Scientist: The target is a (2Fe-2S)-binding protein from Eubacteriales: MSPIDEQAIKDRLTKTCPCRVVTRAAIKEAIANGADTLEKVRAATGAMAGSCRGQRCRSSIEGLLEQASWEKDLEI

The starting nanobody, numbered sequentially along its chain, is: QVQLVESGGGLVQAGGSLRLSCAASRRLRSFAAQAWFRQAPGKEREFVAKITNIFGLITYGDSVKGRFTISRDKGKNTVYLQMDSLKPEDTAVYYCAATERYTYYGSESSYDYWGQGTQVTVSS

A model of the two together, with the target as the first chain:
Amino acid sequence: MSPIDEQAIKDRLTKTCPCRVVTRAAIKEAIANGADTLEKVRAATGAMAGSCRGQRCRSSIEGLLEQASWEKDLEI
Amino acid sequence: QVQLVESGGGLVQAGGSLRLSCAASRRLRSFAAQAWFRQAPGKEREFVAKITNIFGLITYGDSVKGRFTISRDKGKNTVYLQMDSLKPEDTAVYYCAATERYTYYGSESSYDYWGQGTQVTVSS
Repeated sequence: MSPIDEQAIKDRLTKTCPCRVVTRAAIKEAIANGADTLEKVRAATGAMAGSCRGQRCRSSIEGLLEQASWEKDLEI
Repeated sequence: QVQLVESGGGLVQAGGSLRLSCAASRRLRSFAAQAWFRQAPGKEREFVAKITNIFGLITYGDSVKGRFTISRDKGKNTVYLQMDSLKPEDTAVYYCAATERYTYYGSESSYDYWGQGTQVTVSS
């Protein structure tokens, strides 16, 4: 099993937003499709919209947004 | 202008393998996503696989999941489709596609650039 396959499995199994049961895979897909703010991620996935009000997942989603911003800016 | 050129198609026996290549005239990171589609005679064009620029996310069509693998080599500006366990129903013209738009990549209307296609024929 390749490292890419392992990461994809972990992303599908990781509930980055447990209150709304939103996986890391769903959040990464939204970001890859253009959701570049917390509000766009919430609108696309339902993350941060539960009774926890994003308390458990906001920093994780912000980290993914920062990673995506960094990957978009790379030049070679 | 953007050019995508497919290669690697051909005739193969059922159960065999082929690897398709799609050489791009621009750096792959300039696209939001690259994909493979296929079209059998008399059928609508079918999504096969995609890979996104951000996070390198990969999605497969249900009919090929577990048998096909999309990958890329950014240094060669090339996207690949490794096709294993081929079946006669995989017979089609295979198209490489790309888009610069950050949007949902599930349909052929999301892709602006297309190759001319390479024929894959799987005999029984």

All structures and binding outcomes here are computed predictions, not measurements.

What does Arg29→Gly + Leu57→Val do?

Colleague: It ranks higher and becomes the template. In CDR1, Gly29 gives up most of arginine's contact with the target's Glu75. In CDR2, Val57 keeps leucine's contacts with target Lys28 and Glu29 and adds Ala32, so a compact side chain may suit that helix. The binder's Lys50 and framework Lys74 gain hydrogen bonds to target Asn33 and the Ile76 backbone, respectively, while its Thr103 loses a backbone bond to Asn33. Neither mutation can be credited alone.

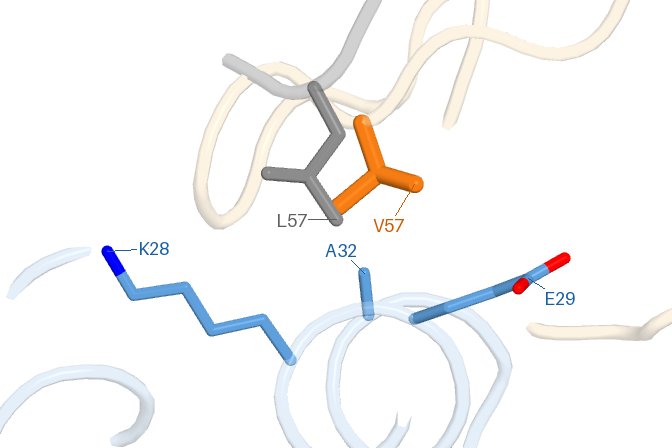
Leu57→Val beside target Lys28, Glu29 and Ala32, with the old side chain gray, the new one orange and target residues blue. Only one of the repeated predictions is pictured each time, with dashes for its possible hydrogen bonds; the text counts only contacts that most of the models share.

Scientist: What about Thr103→Ser, in CDR3?

Colleague: It ranks about level, so the template stays. Both residues only graze the target's Asn33, suggesting that threonine's methyl group adds little here.

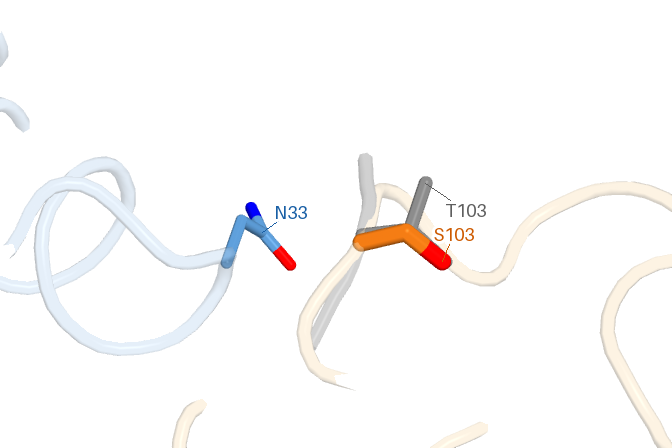
Thr103→Ser near target Asn33.

Scientist: And Ile54→His + Thr59→Lys, both in CDR2?

Colleague: That brings a large predicted loss. Ile54 rests against the target's Ala32 and Ala68, a nonpolar surface that may suit a polar ring poorly, while Thr59 just brushes target Glu29. The variant cannot be placed reliably, so its contacts are unknown.

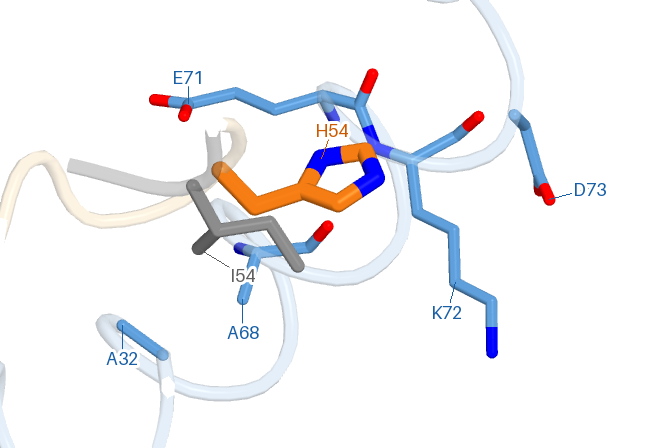
Ile54→His overlaid on the earlier design's pose, near target Ala32, Ala68 and Glu71.

Scientist: How does Phe55→Tyr + Thr59→Lys fare?

Colleague: It ranks far lower, again without a dependable pose. Phe55, in CDR2, nestles among the target's Lys28, Ile31, Leu64, Gln67 and Ala68, where an added hydroxyl could be costly to bury. But Lys59 appears in both of these designs and could also be responsible.

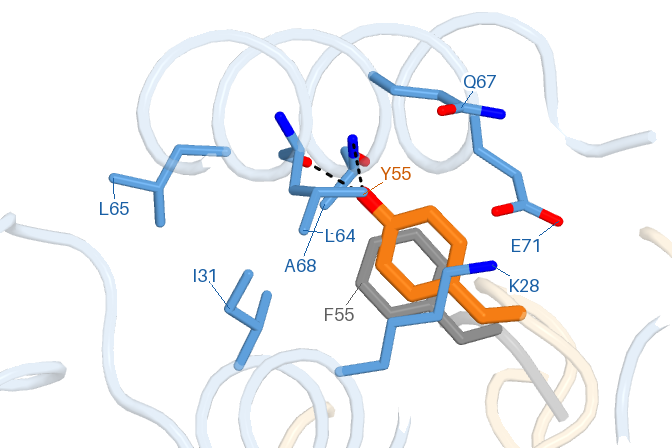
Phe55→Tyr among target Lys28, Ile31, Leu64, Gln67 and Ala68.

Scientist: What happens with Gly29→Ala + Tyr102→Ser?

Colleague: Predicted binding is weaker. Ala29 makes fuller contact with the target's Glu75, but the binder's Lys74 no longer rests against Ile76. In CDR3, Tyr102 lies against target Lys72, whereas serine only skims Asn33 and Gly34. An aromatic ring can cover lysine's hydrocarbon stem, and losing that may be the cost.

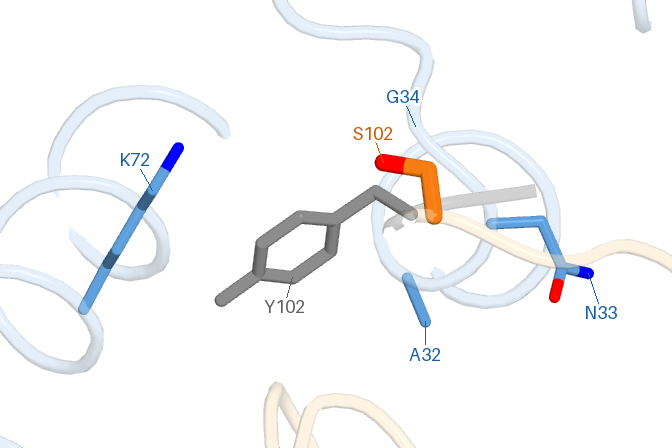
Tyr102→Ser near target Asn33, Gly34 and Lys72.

Scientist: And Gly29→Arg + Tyr102→Pro?

Colleague: It is far inferior by the score, and its placement is uncertain. Arg29 simply restores the starting residue, so I suspect proline, which removes the ring lying on target Lys72 and constrains the backbone.

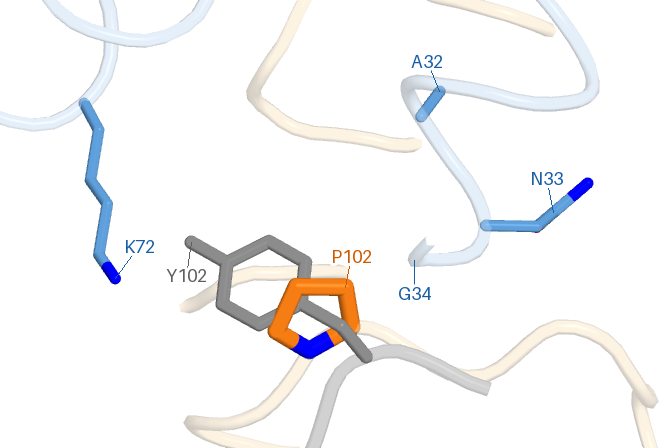
Tyr102→Pro near target Asn33, Gly34 and Lys72.

Scientist: What comes of Gly56→Asp + Ser107→Gly?

Colleague: A predicted gain, making this the template. Asp56, in CDR2, reaches the target's Ile4, where glycine has no steady contact. Position 107, in CDR3, has no lasting contact either way. The binder's Tyr104 now meets target Glu29 and hydrogen-bonds to the Ala30 backbone, and its Arg27 meets Glu75. Glycine may let CDR3 settle differently, though the two mutations' effects cannot be separated.

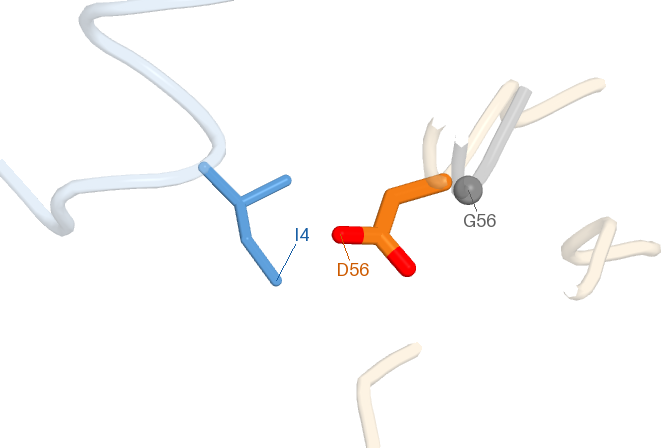
Gly56→Asp beside target Ile4.

Scientist: How about Ser30→Thr + Tyr102→His?

Colleague: Predicted binding is much weaker, with no trustworthy pose to inspect. Ser30, in CDR1, only brushes the target's Glu75. Histidine's smaller, more polar ring may be a poor substitute against target Lys72, but either mutation could contribute.

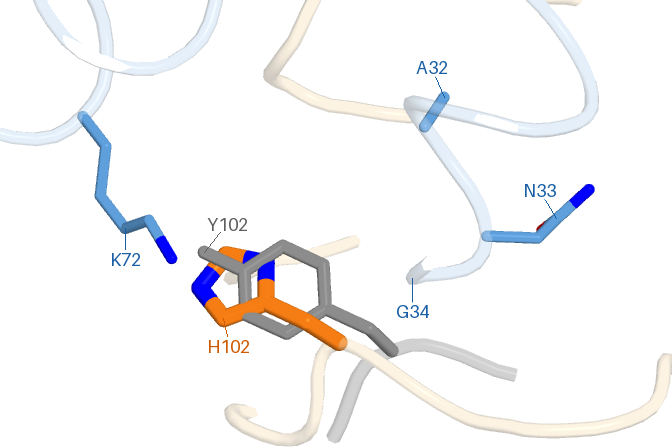
Tyr102→His near target Asn33, Gly34 and Lys72.

Scientist: And Thr52→Leu alone, in CDR2?

Colleague: It is predicted to diminish binding. Both residues contact the target's Ala32. The binder's Tyr104 gains a backbone bond to target Asn33, but its Arg27, Asp56 and Lys74 lose packing against Glu75, Ile4 and Ile76, respectively. Leucine's bulk may nudge the binder off these outlying contacts.

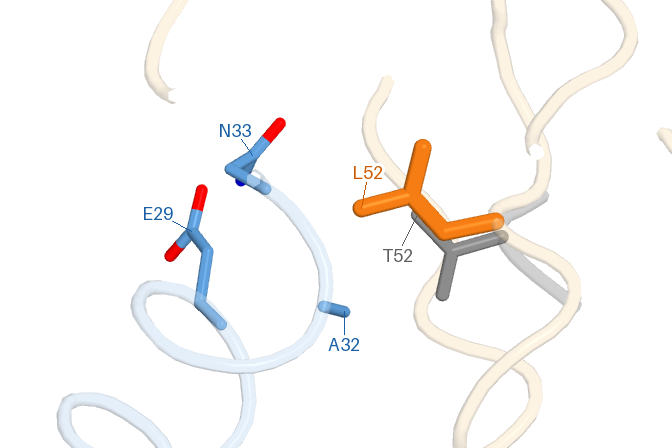
Thr52→Leu near target Glu29, Ala32 and Asn33.

Scientist: What does Ile58→Thr + Tyr102→Pro give?

Colleague: It ranks lower. In CDR2, Thr58 loses isoleucine's faint contact with the target's Ile4, as Asp56 also loses its packing there. Pro102 sits against target Asn33 and Gly34 instead of Lys72. The binder's Tyr104 gains target Ala44 but loses Glu29 and the Ala30 bond, suggesting that CDR3 shifts.

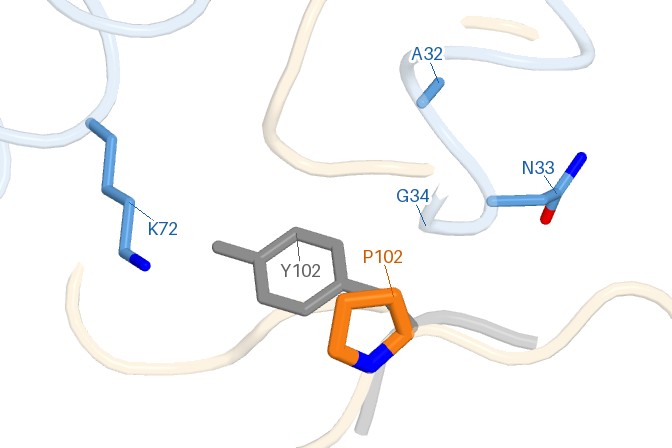
Tyr102→Pro with target Ala32, Asn33, Gly34 and Lys72.

Scientist: What about Lys50→Asn, in CDR2?

Colleague: The predicted loss is large. Lysine hydrogen-bonds to the target's Asn33, while asparagine, probably too short, makes no steady contact. The binder's Tyr104 also loses its hold on target Glu29 and Ala30, so this one lysine may support a wider patch.

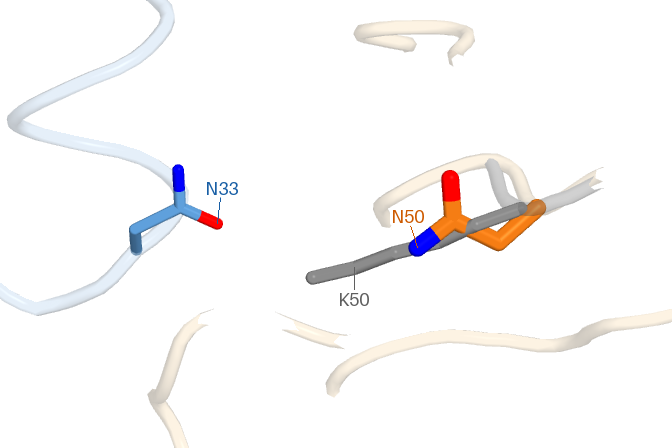
Lys50→Asn near target Asn33.

Scientist: And Asn53→Ile + Tyr102→Ile?

Colleague: That design ranks much lower. In CDR2, Asn53 grazes the target's Glu71 and Ile76, whereas isoleucine leans on Glu75. Ile102 trades target Lys72 for Asn33. The binder's Lys74 forms a salt bridge with target Glu75 but releases Ile76, and its Tyr104 leaves Glu29. The new charge pair apparently cannot offset these losses.

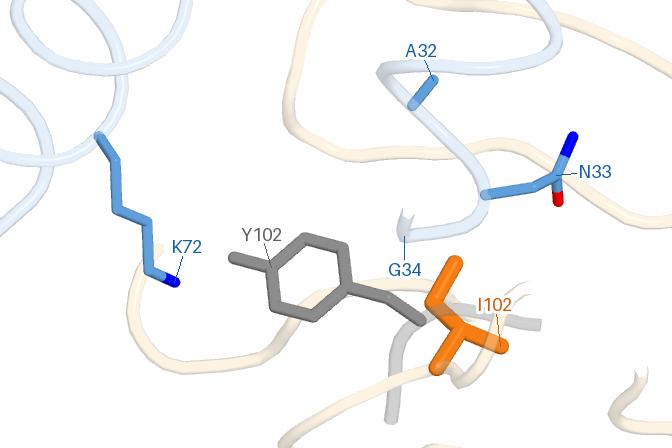
Tyr102→Ile near target Asn33, Gly34 and Lys72.

Scientist: What does Gly106→Asn do, in CDR3?

Colleague: It is predicted to boost binding and becomes the template. Neither residue touches the target steadily, so contacts don't explain the gain. Asparagine might restrain the loop in a useful shape.

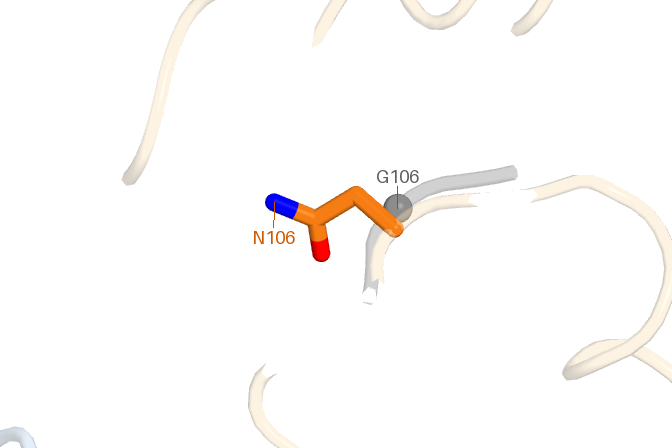
Gly106→Asn, with no target residue close enough to be drawn.

Scientist: And Thr103→Gly?

Colleague: Predicted binding is far weaker. In this template, Thr103 again has its backbone hydrogen bond to the target's Asn33, and glycine keeps it. However, neighboring Tyr104 loses both packing and its hydrogen bond at target Ala30. Since serine is tolerated in an earlier template, a small side chain may be enough to keep the loop from loosening.

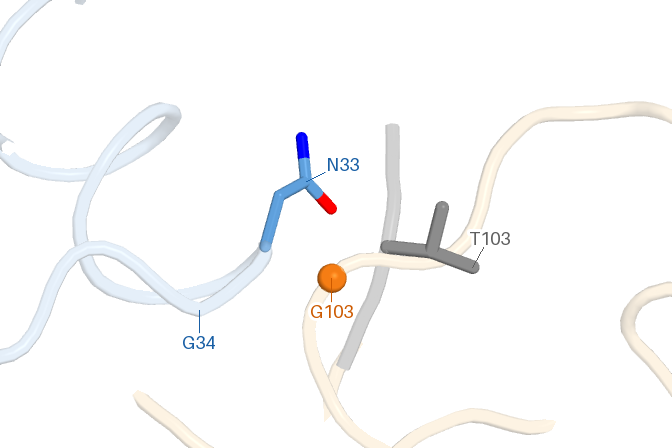
Thr103→Gly beside target Asn33 and Gly34.

Scientist: How does Thr52→Gly + Tyr104→Thr compare?

Colleague: It ranks far below the template and has no reliable pose. Glycine removes the side chain touching the target's Ala32. Threonine is probably too short to replace Tyr104, which spans target Glu29, Ala30 and Asn33. Either could matter.

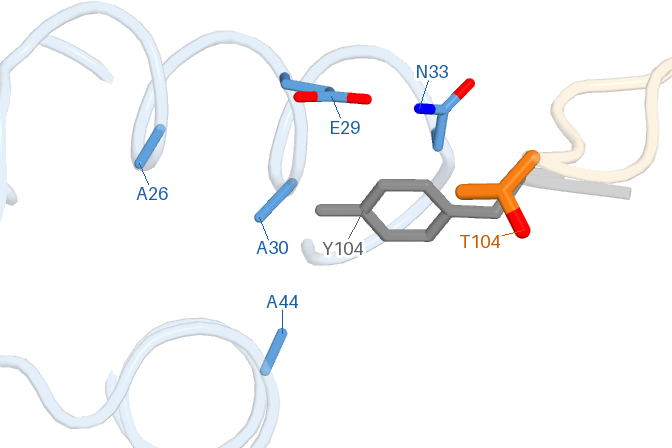
Tyr104→Thr near target Glu29, Ala30 and Asn33.

Scientist: What about Ser30→Tyr?

Colleague: It is inferior by the score. Like serine, tyrosine only skims the target's Glu75. The binder's Phe55 gains packing against target Glu71, but its Lys74 loses both packing and the hydrogen bond at Ile76. The bulky ring may disturb the target's tail while adding little itself.

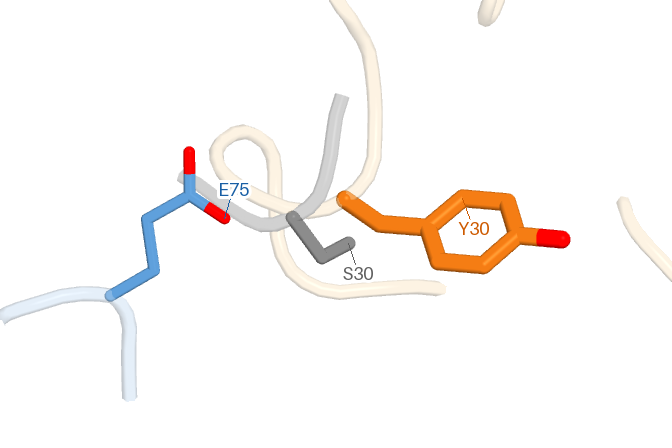
Ser30→Tyr near target Glu75.

Scientist: And Asp56→Ile + Thr103→Tyr?

Colleague: A large predicted loss. Asp56 only brushes the target's Ile4 in this template, and isoleucine makes no steady contact. Tyr103 loses the backbone bond to target Asn33, merely grazing it and Gly34, while the binder's Tyr104 leaves Glu29. A big ring at 103 may unseat the loop, though Ile56 could share the blame.

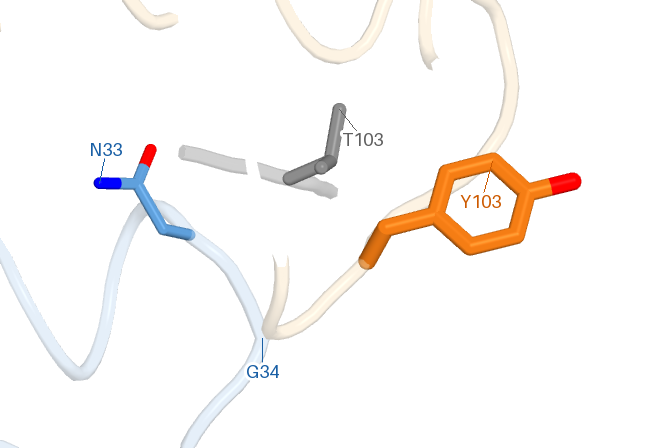
Thr103→Tyr near target Asn33 and Gly34.

Scientist: What happens with Asp56→Ser + Tyr102→Leu?

Colleague: Predicted binding is weaker. Ser56 loses the light contact with the target's Ile4, and Leu102 rests on target Asn33 and Gly34 instead of Lys72. Hydrophobicity alone seems not to replace tyrosine's reach.

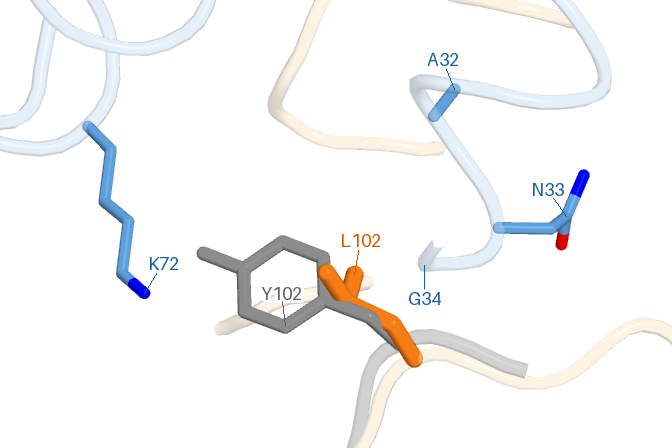
Tyr102→Leu near target Asn33, Gly34 and Lys72.

Scientist: And Phe55→Tyr + Tyr104→Thr?

Colleague: It ranks far lower, and the binder docks differently. Tyr55 leaves phenylalanine's site around target Ile31 and Leu64 for Ala26, Glu29, Ala30 and Thr45, and its backbone bond switches from Glu71 to Glu29. Thr104 contacts target Ala32 in place of tyrosine's Glu29, Ala30 and Asn33. Altering both aromatic anchors probably undoes the original fit.

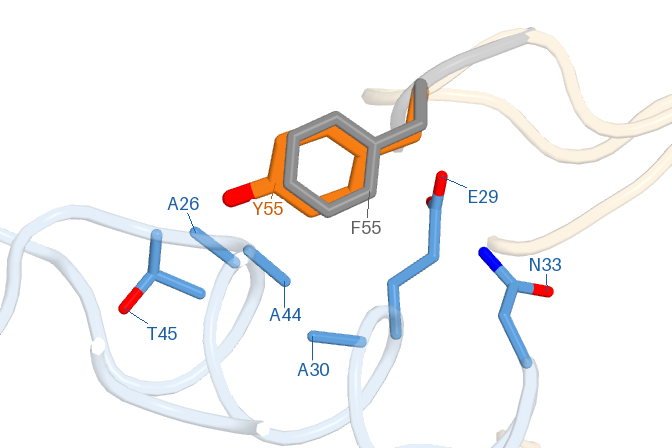
Phe55→Tyr with the template overlaid on the variant's pose, near target Ala26, Glu29, Ala30 and Thr45.

Scientist: Which design is best overall?

Colleague: The one carrying Arg29→Gly + Gly56→Asp + Leu57→Val + Gly106→Asn + Ser107→Gly. It ranks far higher than the start, with moderate confidence in its predicted interface.

Its sequence is: QVQLVESGGGLVQAGGSLRLSCAASRRLGSFAAQAWFRQAPGKEREFVAKITNIFDVITYGDSVKGRFTISRDKGKNTVYLQMDSLKPEDTAVYYCAATERYTYYNGESSYDYWGQGTQVTVSS

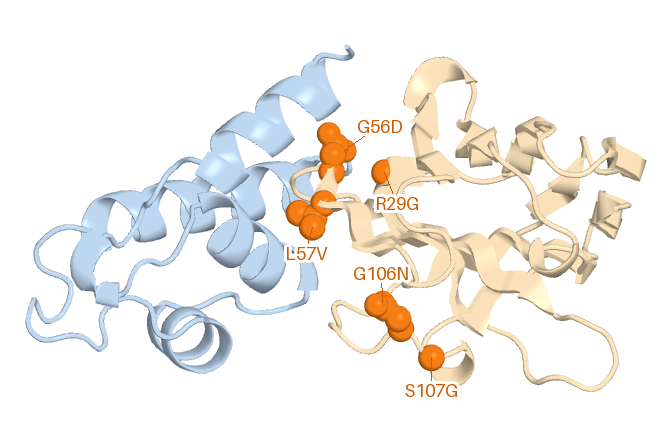
The whole final complex, with the target pale blue, the binder pale orange and side chains that differ from the start as orange spheres.

Scientist: So what does this target want from a binder?

Colleague: The predictions favor a largely nonpolar CDR2 face against its helices: Phe55 in the site around target Ile31, Leu64 and Ala68, with Ile54 and compact Thr52 and Val57 around Ala32. Lys50 supplies a long hydrogen-bond donor for target Asn33, and Lys74 holds the tail at Ile76.

In CDR3, they favor Tyr102 against target Lys72, Tyr104 across Glu29, Ala30 and Asn33, and threonine, or perhaps serine, between them. Residues without steady contact can matter too, as Asn106 shows.

Avoid shortening Lys50, glycine at 103, leucine at 52 and tyrosine at 30, each a predicted loss on its own. Every design replacing Ile54, Phe55, Tyr102 or Tyr104 also ranks lower, so those look worth keeping, although each such design carries a second mutation.